The surface this binder covered was built mostly of helices, with a patch of aromatic and aliphatic side chains bordered by lysines, arginines and a few acids. It belongs to a tetratricopeptide repeat protein from Pasteurellaceae, and the sequence used may be just one domain of it. All structures here were modeled, and every effect on binding is a prediction drawn from them, not a measurement.

Target sequence: MKLTKTLLTSALLATSIFSVQSTAWADMPEQQFQQAVESYDKRDYQTAFKLWLPLAEQGLAEAQSNLGLMYEFGQGIKQDNAEAVKWFRKAAEQGYSMAQFNLGVNYYKGEGVKRNPSKAKEWFRKACENGYQKACDVLR

Starting binder: MSLEEILIMARITLVEVERQIETAEKKISNGDDDLKETLKELRQARKDVEAFIEMVEEEIEEAEEAQ

The two are predicted to dock like this:
């Protein structure tokens, strides 16, 4: 009788704690991503970078692509084409079509990587196949 | 630089201009009136790049027909 009540009480507490923690963890990356978007739209680039960086390190392709753009344009950080290419490649290798396009542009212009138009066209084709119409239009 | 390479570079430029237009439009809708003249210039640049692309496409087509 005493053991049964204790086990039930402990199970309810553990379930509530896990549910709250699990829900909080599941929502946090999306909320943080959106906070970065809001900061970026207000030209608070330093805040946007600080919020996207950990998401990009965790492998979120859209955050990786956004960091690539921030390095390309020097938004909130020193401009660095080689660093932009690194982040675009991470997102592009996950199939993120906008990053595949941007990596293609880097190869076509030789910005942050050695110029390679053939490799650029390969990346544009991948972006087109993944639904980025602007890449299809470049190849047309 | 070949006509094909010129065409691809011009199409890349068009994409870049279109993204700048979208960014400027969003910022203006959020009250950044300083970008209105820039947006006008970007829209003219888009028209100029589109006309250039059409001209290069016609030149490529003419060269292919002459073969």
């Amino acid at each position: 009788m005493k053991l049964t009540k204790t086990l039930l009480t402990s199970a309810l507490l553990a379930t509530s704690i896990f549910s709250v923690q699990s829900t909080a963890w599941a929502d946090m990356p999306e909320q943080q991503f959106q906070q970065a978007v809001e900061s970026y739209d207000k030209r608070d680039y330093q805040t946007a970078f600080k919020l996207w960086l950990p998401l990009a390190e965790q492998g979120l392709a859209e955050a990786q692509s956004n960091l690539g753009l921030m390095y390309e344009f020097g938004q909130g950080i020193k401009q660095d084409n080689a660093e932009a290419v690194k982040w675009f490649r991470k997102a592009a290798e996950q199939g993120y079509s906008m990053a595949q396009f941007n990596l293609g542009v880097n190869y076509y212009k030789g910005e942050g990587v050695k110029r390679n138009p053939s490799k650029a066209k390969e990346w544009f084709r991948k972006a087109c196949e993944n639904g980025y119409q602007k890449a299809c239009d470049v190849l047309r | 630089m070949s006509l094909e390479e010129i065409l691809i570079m011009a199409r890349i430029t068009l994409v870049e201009v279109e993204r700048q237009i979208e960014t400027a439009e969003k910022k203006i809708s959020n009250g950044d009136d300083d970008l209105k003249e820039t947006l006008k210039e970007l829209r003219q640049a888009r028209k100029d790049v589109e006309a250039f692309i059409e001209m290069v496409e016609e030149e490529i087509e003419e060269a292919e027909e002459a073969q």

The binder was a 67-residue miniprotein with two helices, the first making nearly all the contacts. Its I8, M9, I12 and V15 lay against a stretch of target that included F101, V105, Y108, F124 and V138. Farther along, the end of that helix and the following loop reached the target's D41 and R43. Each mutant was made from the incumbent, the best design up to that point, and compared with it.

The first mutation, E18D, shortened a glutamate on the binder's first helix that formed a salt bridge with the target's K134. Adding it was predicted to make binding no different. The aspartate only grazed K134, and the binder's K27 slipped off the target's R43. Since aspartate keeps the negative charge, it may have preserved enough attraction to the lysine without a close pairing.

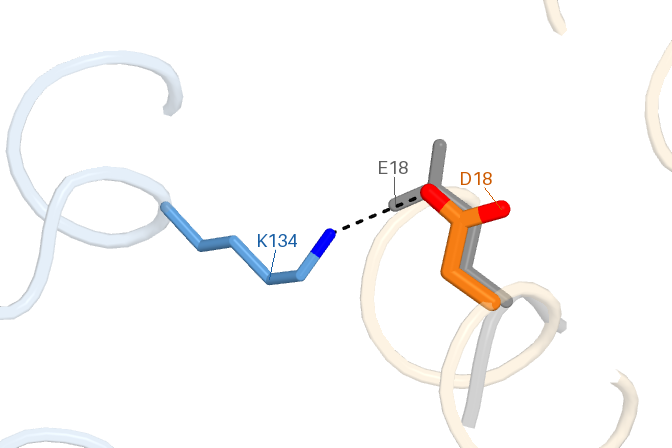
E18D beside the target's K134, with the old side chain in gray, the new one in orange and the target residue in blue. Dashes in these pictures mark polar contacts in a single prediction; the text goes by what most predictions agree on, which may be fewer bonds.

One turn along, the binder's E22 also made a salt bridge with K134, and E22V swapped it for a small, branched hydrocarbon. This mutant was predicted to bind less strongly. The valine found no lasting contact with the target. Losing an acid near the lysine is a likely cause, and valine's modest helix propensity may have added to the cost.

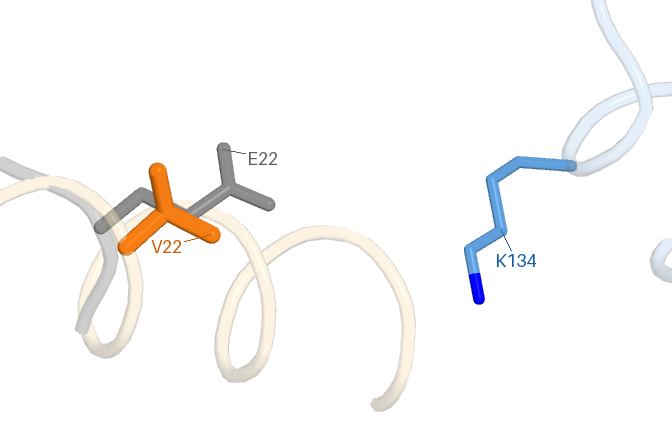
E22V shown with the target's K134.

R11Y replaced a binder arginine that rested against the target's V138 and R140 and hydrogen-bonded to the backbone of both, despite sharing R140's positive charge. Predicted binding deteriorated sharply against the incumbent. The mutant could not be placed on the target with confidence, so there were no new contacts to inspect. A rigid tyrosine ring presumably could not reproduce arginine's flexible reach and its several hydrogen bond donors.

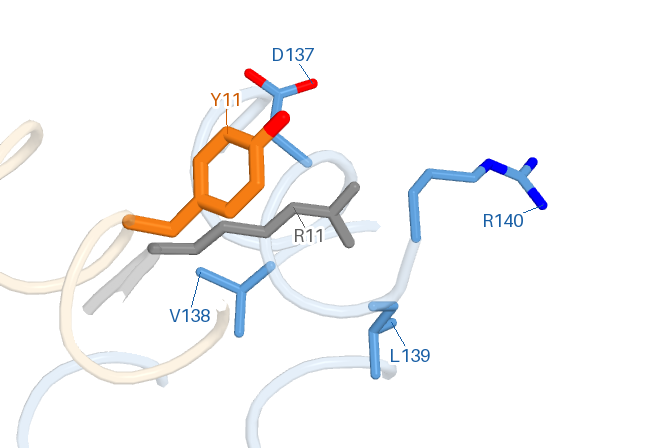
R11Y with the target's D137, V138, L139 and R140.

E18R reversed the charge of the binder glutamate that paired with K134. In the model, this made the binder far less sticky toward the target. The arginine held no consistent contact, while the binder's R11 lost its hydrogen bond to V138 and K27 left R43. Given that aspartate had been tolerated, the simplest reading is that a positive charge was unwelcome beside the target's lysine.

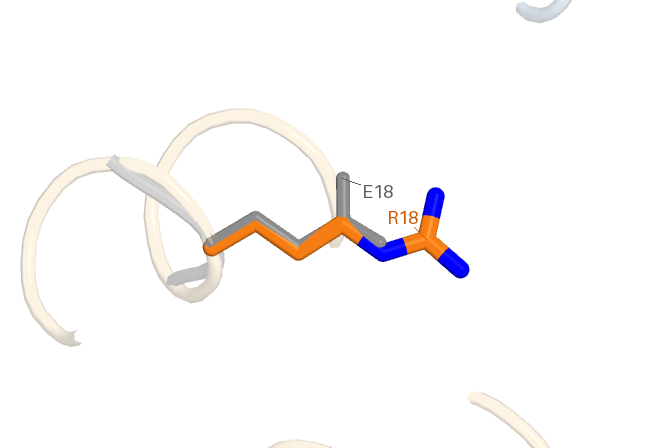
E18R, with the old binder laid onto the new pose and no target residue close enough to draw.

On the binder's second helix, E57 only brushed the target's R140, and E57K turned it into a lysine. The mutant was computed to be a much weaker binder than the incumbent. K57 made no stable contact, R11 shifted away from R140's charge and lost its bond to V138, and K27 came off R43. So faint an original contact hardly explains the size of the effect. Perhaps the acid had been offsetting the positive charge around R11 and R140.

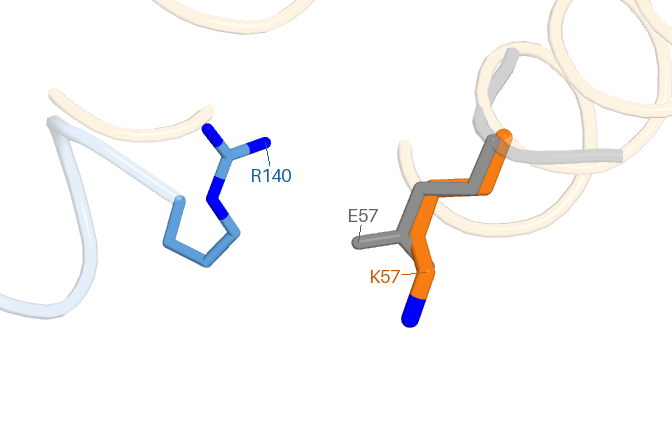
E57K and the target's R140.

R19E put an acid in place of the first-helix arginine that hydrogen-bonded to the target's N102. Relative to the incumbent, it was predicted to disfavor complex formation. The glutamate found a different hydrogen bond, to the target's Y132, but E18's salt bridge with K134 disappeared, as did K27's contact with R43. The new bond apparently did not repay these losses, and another acid next to E18 and E22 may have crowded the helix with negative charge.

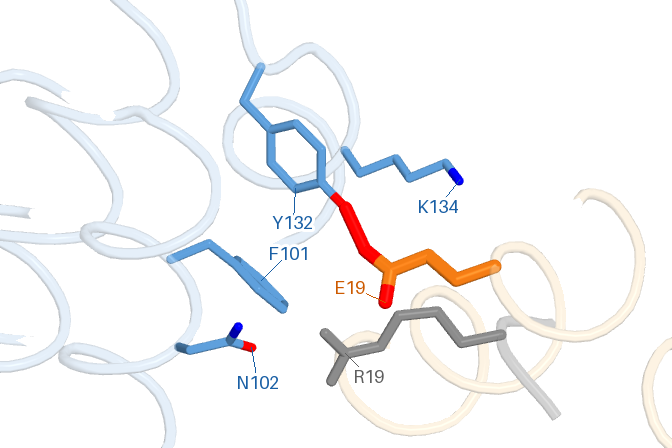
R19E among the target's F101, N102, Y132 and K134.

The binder's V15 nestled against the target's F101 and K134, and V15L enlarged it by one carbon. That addition was expected to make binding much weaker. Leucine touched the same partners, yet polar contacts on either side came undone: R11 to V138, E18 to K134 and R19 to N102. This suggests that valine already filled the space, and that a longer side chain nudged the helix out of position.

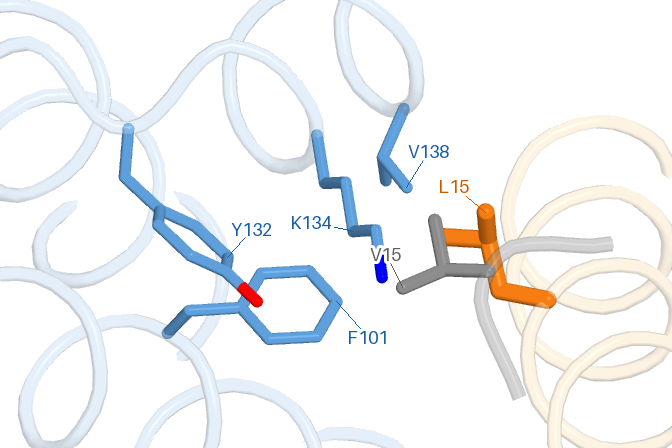
V15L with the target's F101, Y132, K134 and V138.

E18Y tried an aromatic ring in place of the binder's salt bridge to K134. This mutant was computed to bind far less strongly. The tyrosine did lie against the lysine, but R11's bond to V138 and K27's contact with R43 were lost. Across the mutants at position 18, the acid was tolerated and the larger basic and aromatic residues were not, which points to a need for negative charge, modest size or both.

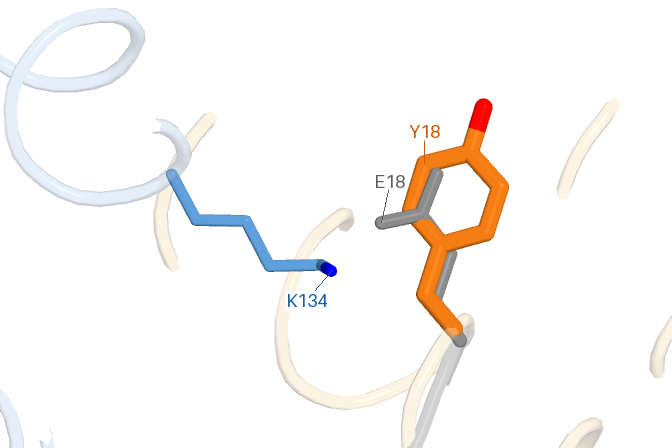
E18Y next to the target's K134.

Near the end of the binder's first helix, K27 pressed against the target's R43, bringing like charges together. K27Q made it a neutral glutamine, and predicted binding improved over the incumbent. The glutamine hydrogen-bonded to the backbone of the target's Y40 and to Y45, while packing against D41 and R43. The binder's D32 and L35 also settled against R43. Elsewhere, K26 lost its salt bridge with D41, R11 lost its bond to V138, and E16 drew near the target's like-charged E72. Trading repulsion for an amide that can both donate and accept hydrogen bonds evidently outweighed those costs. K27Q was carried forward in the new incumbent.

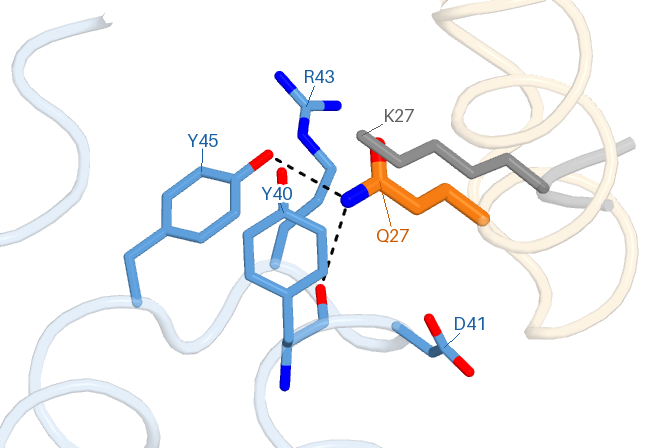
K27Q with the target's Y40, D41, R43 and Y45.

M9R introduced a charge where the binder's methionine lay across the target's Y108 and K109. The modeled binder became less sticky toward the target. Arginine kept the Y108 contact, but gave up K109 and sat close to the target's positive R115. The binder's E5 gained a salt bridge with R115, while E22 lost its own with K134. A neutral, greasy side chain probably suited this basic neighborhood better.

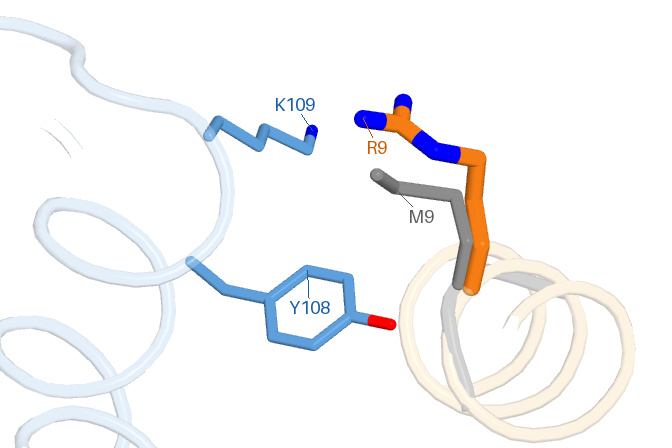
M9R beside the target's Y108 and K109.

The binder's E16 had mixed company, forming a salt bridge with the target's K109 while lying near the acidic E72. E16Q removed its charge, giving a mutant predicted to be neither stronger nor weaker than the incumbent. Glutamine hydrogen-bonded to K109, and the E22 salt bridge with K134 dropped out. The lost attraction and the relieved repulsion may have roughly canceled, and E16 stayed.

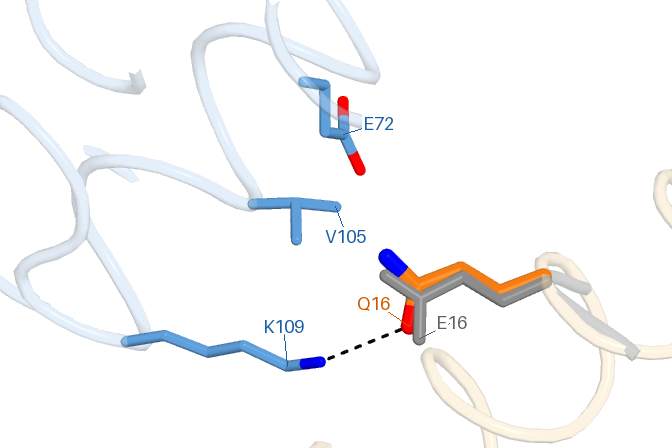
E16Q with the target's E72, V105 and K109.

Near the start of the binder, E5 made a hydrogen bond through its backbone to the target's Y108. E5W installed a tryptophan there, which was predicted to strongly disfavor complex formation. The new ring packed against Y108 and the hydrogen bond was gone, with no other contact changes to explain so large a drop. The bulk may have disturbed the seating of the helix, or the acid may have been useful near the target's R115.

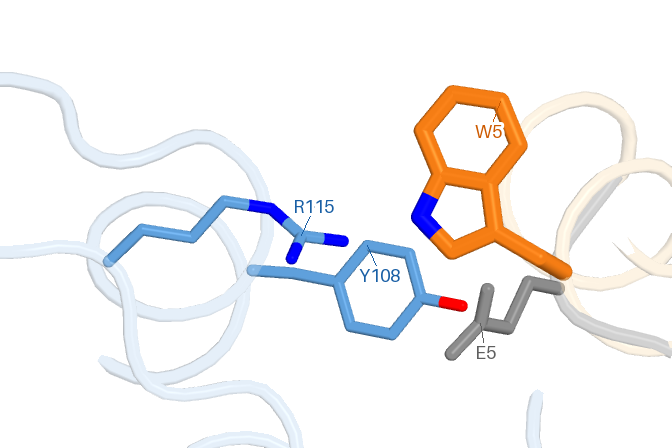
E5W with the target's Y108 and R115.

T23V exchanged a hydroxyl for a methyl on a binder threonine that made only glancing contact with the target's Y40. Adding it was expected to leave binding much the same. Valine packed against the tyrosine, but threonine and valine are nearly identical in shape, and the extra nonpolar contact was probably too small to matter. The incumbent kept its threonine.

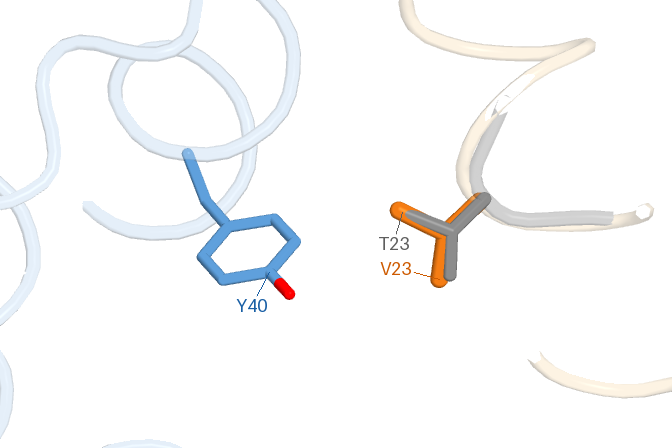
T23V beside the target's Y40.

In the loop between the binder's helices, D32 leaned on the target's R43 and formed a salt bridge with it. D32S substituted a small, neutral serine, and this mutant was predicted to bind more strongly. Serine scarcely reached R43, so the contacts do not explain the gain. It may have suited the loop's shape better, or eased crowding among the binder's neighboring aspartates. D32S joined K27Q in the incumbent.

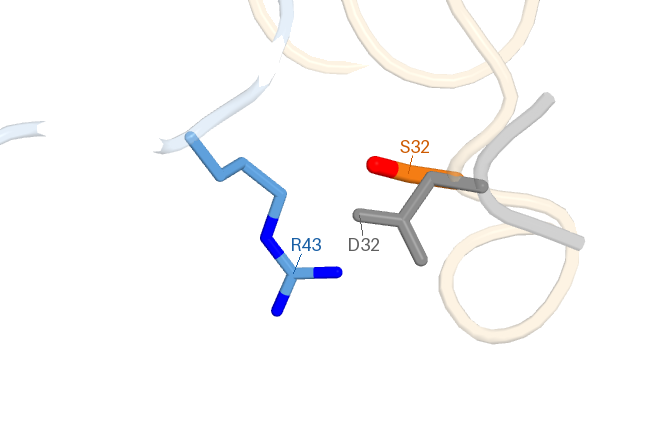
D32S and the target's R43.

D34S made the same substitution at the start of the binder's second helix, where D34 had a salt bridge with R43 in the incumbent. Predicted binding held steady. The serine was left on the fringe of R43, which suggests that this salt bridge contributed little overall, as often happens when charged pairs are exposed to water. The mutation was not kept.

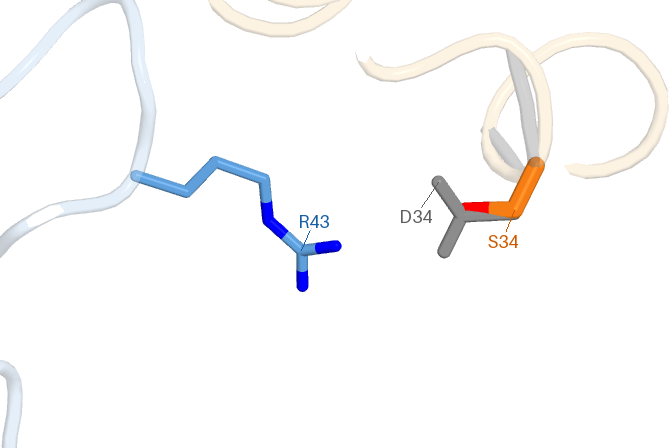
D34S and the target's R43.

K26R exchanged one positive side chain for another where the binder's lysine rested against the target's D41. In the model, it left the binder no more or less sticky. Arginine kept the packing and added a salt bridge with D41, but that pairing may have only just paid for restraining a flexible side chain. The incumbent remained unchanged.

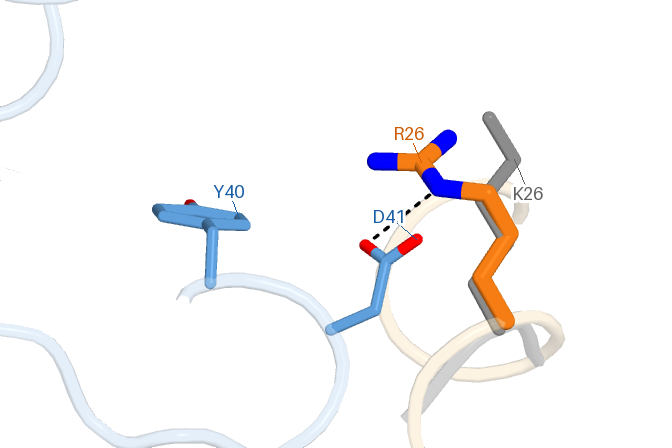
K26R with the target's Y40 and D41.

The best design overall therefore carried K27Q and D32S, both near the turn between the binder's helices. It had a confidently modeled interface and was predicted to bind far better than the starting design.

Final binder: MSLEEILIMARITLVEVERQIETAEKQISNGSDDLKETLKELRQARKDVEAFIEMVEEEIEEAEEAQ

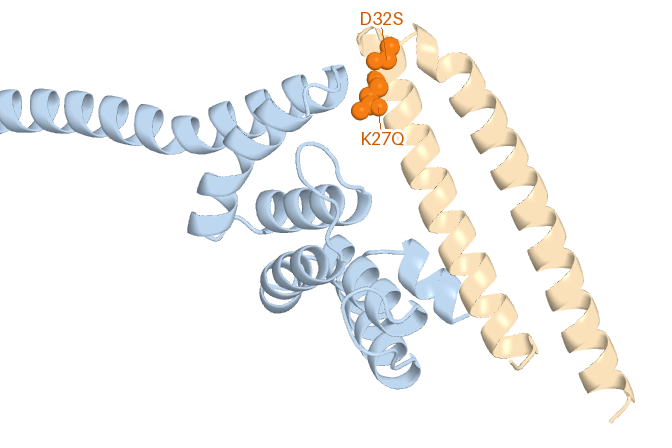
The final complex, with the target in pale blue, the binder in pale orange and the side chains that differ from the start as orange spheres.

For this target, the predictions favor a helix that lays I8, M9, I12 and V15 over the patch around the target's F101, V105, Y108, F124 and V138. Binder positions 8 and 12 were never varied, but 9 did better with methionine than arginine, and 15 much better with valine than leucine. Around that core, the predictions favor arginine at binder position 11 for the target backbone at R140, arginine at 19 for N102, and an acid at 18 facing K134. Glutamate was also preferred at 5, 22 and 57, although the last two had no firm target contact in the final model.

Near the target's Y40, R43 and Y45, the predictions favor a neutral, hydrogen-bonding glutamine at binder position 27 and a small serine at 32. Positions 16, 23, 26 and 34 each tolerated a modest change. The things to avoid are positive charges facing the target's R43, R115, K134 or R140, with the backbone-binding R11 as the exception, and aromatic rings in place of the polar residues at binder positions 5, 11 and 18.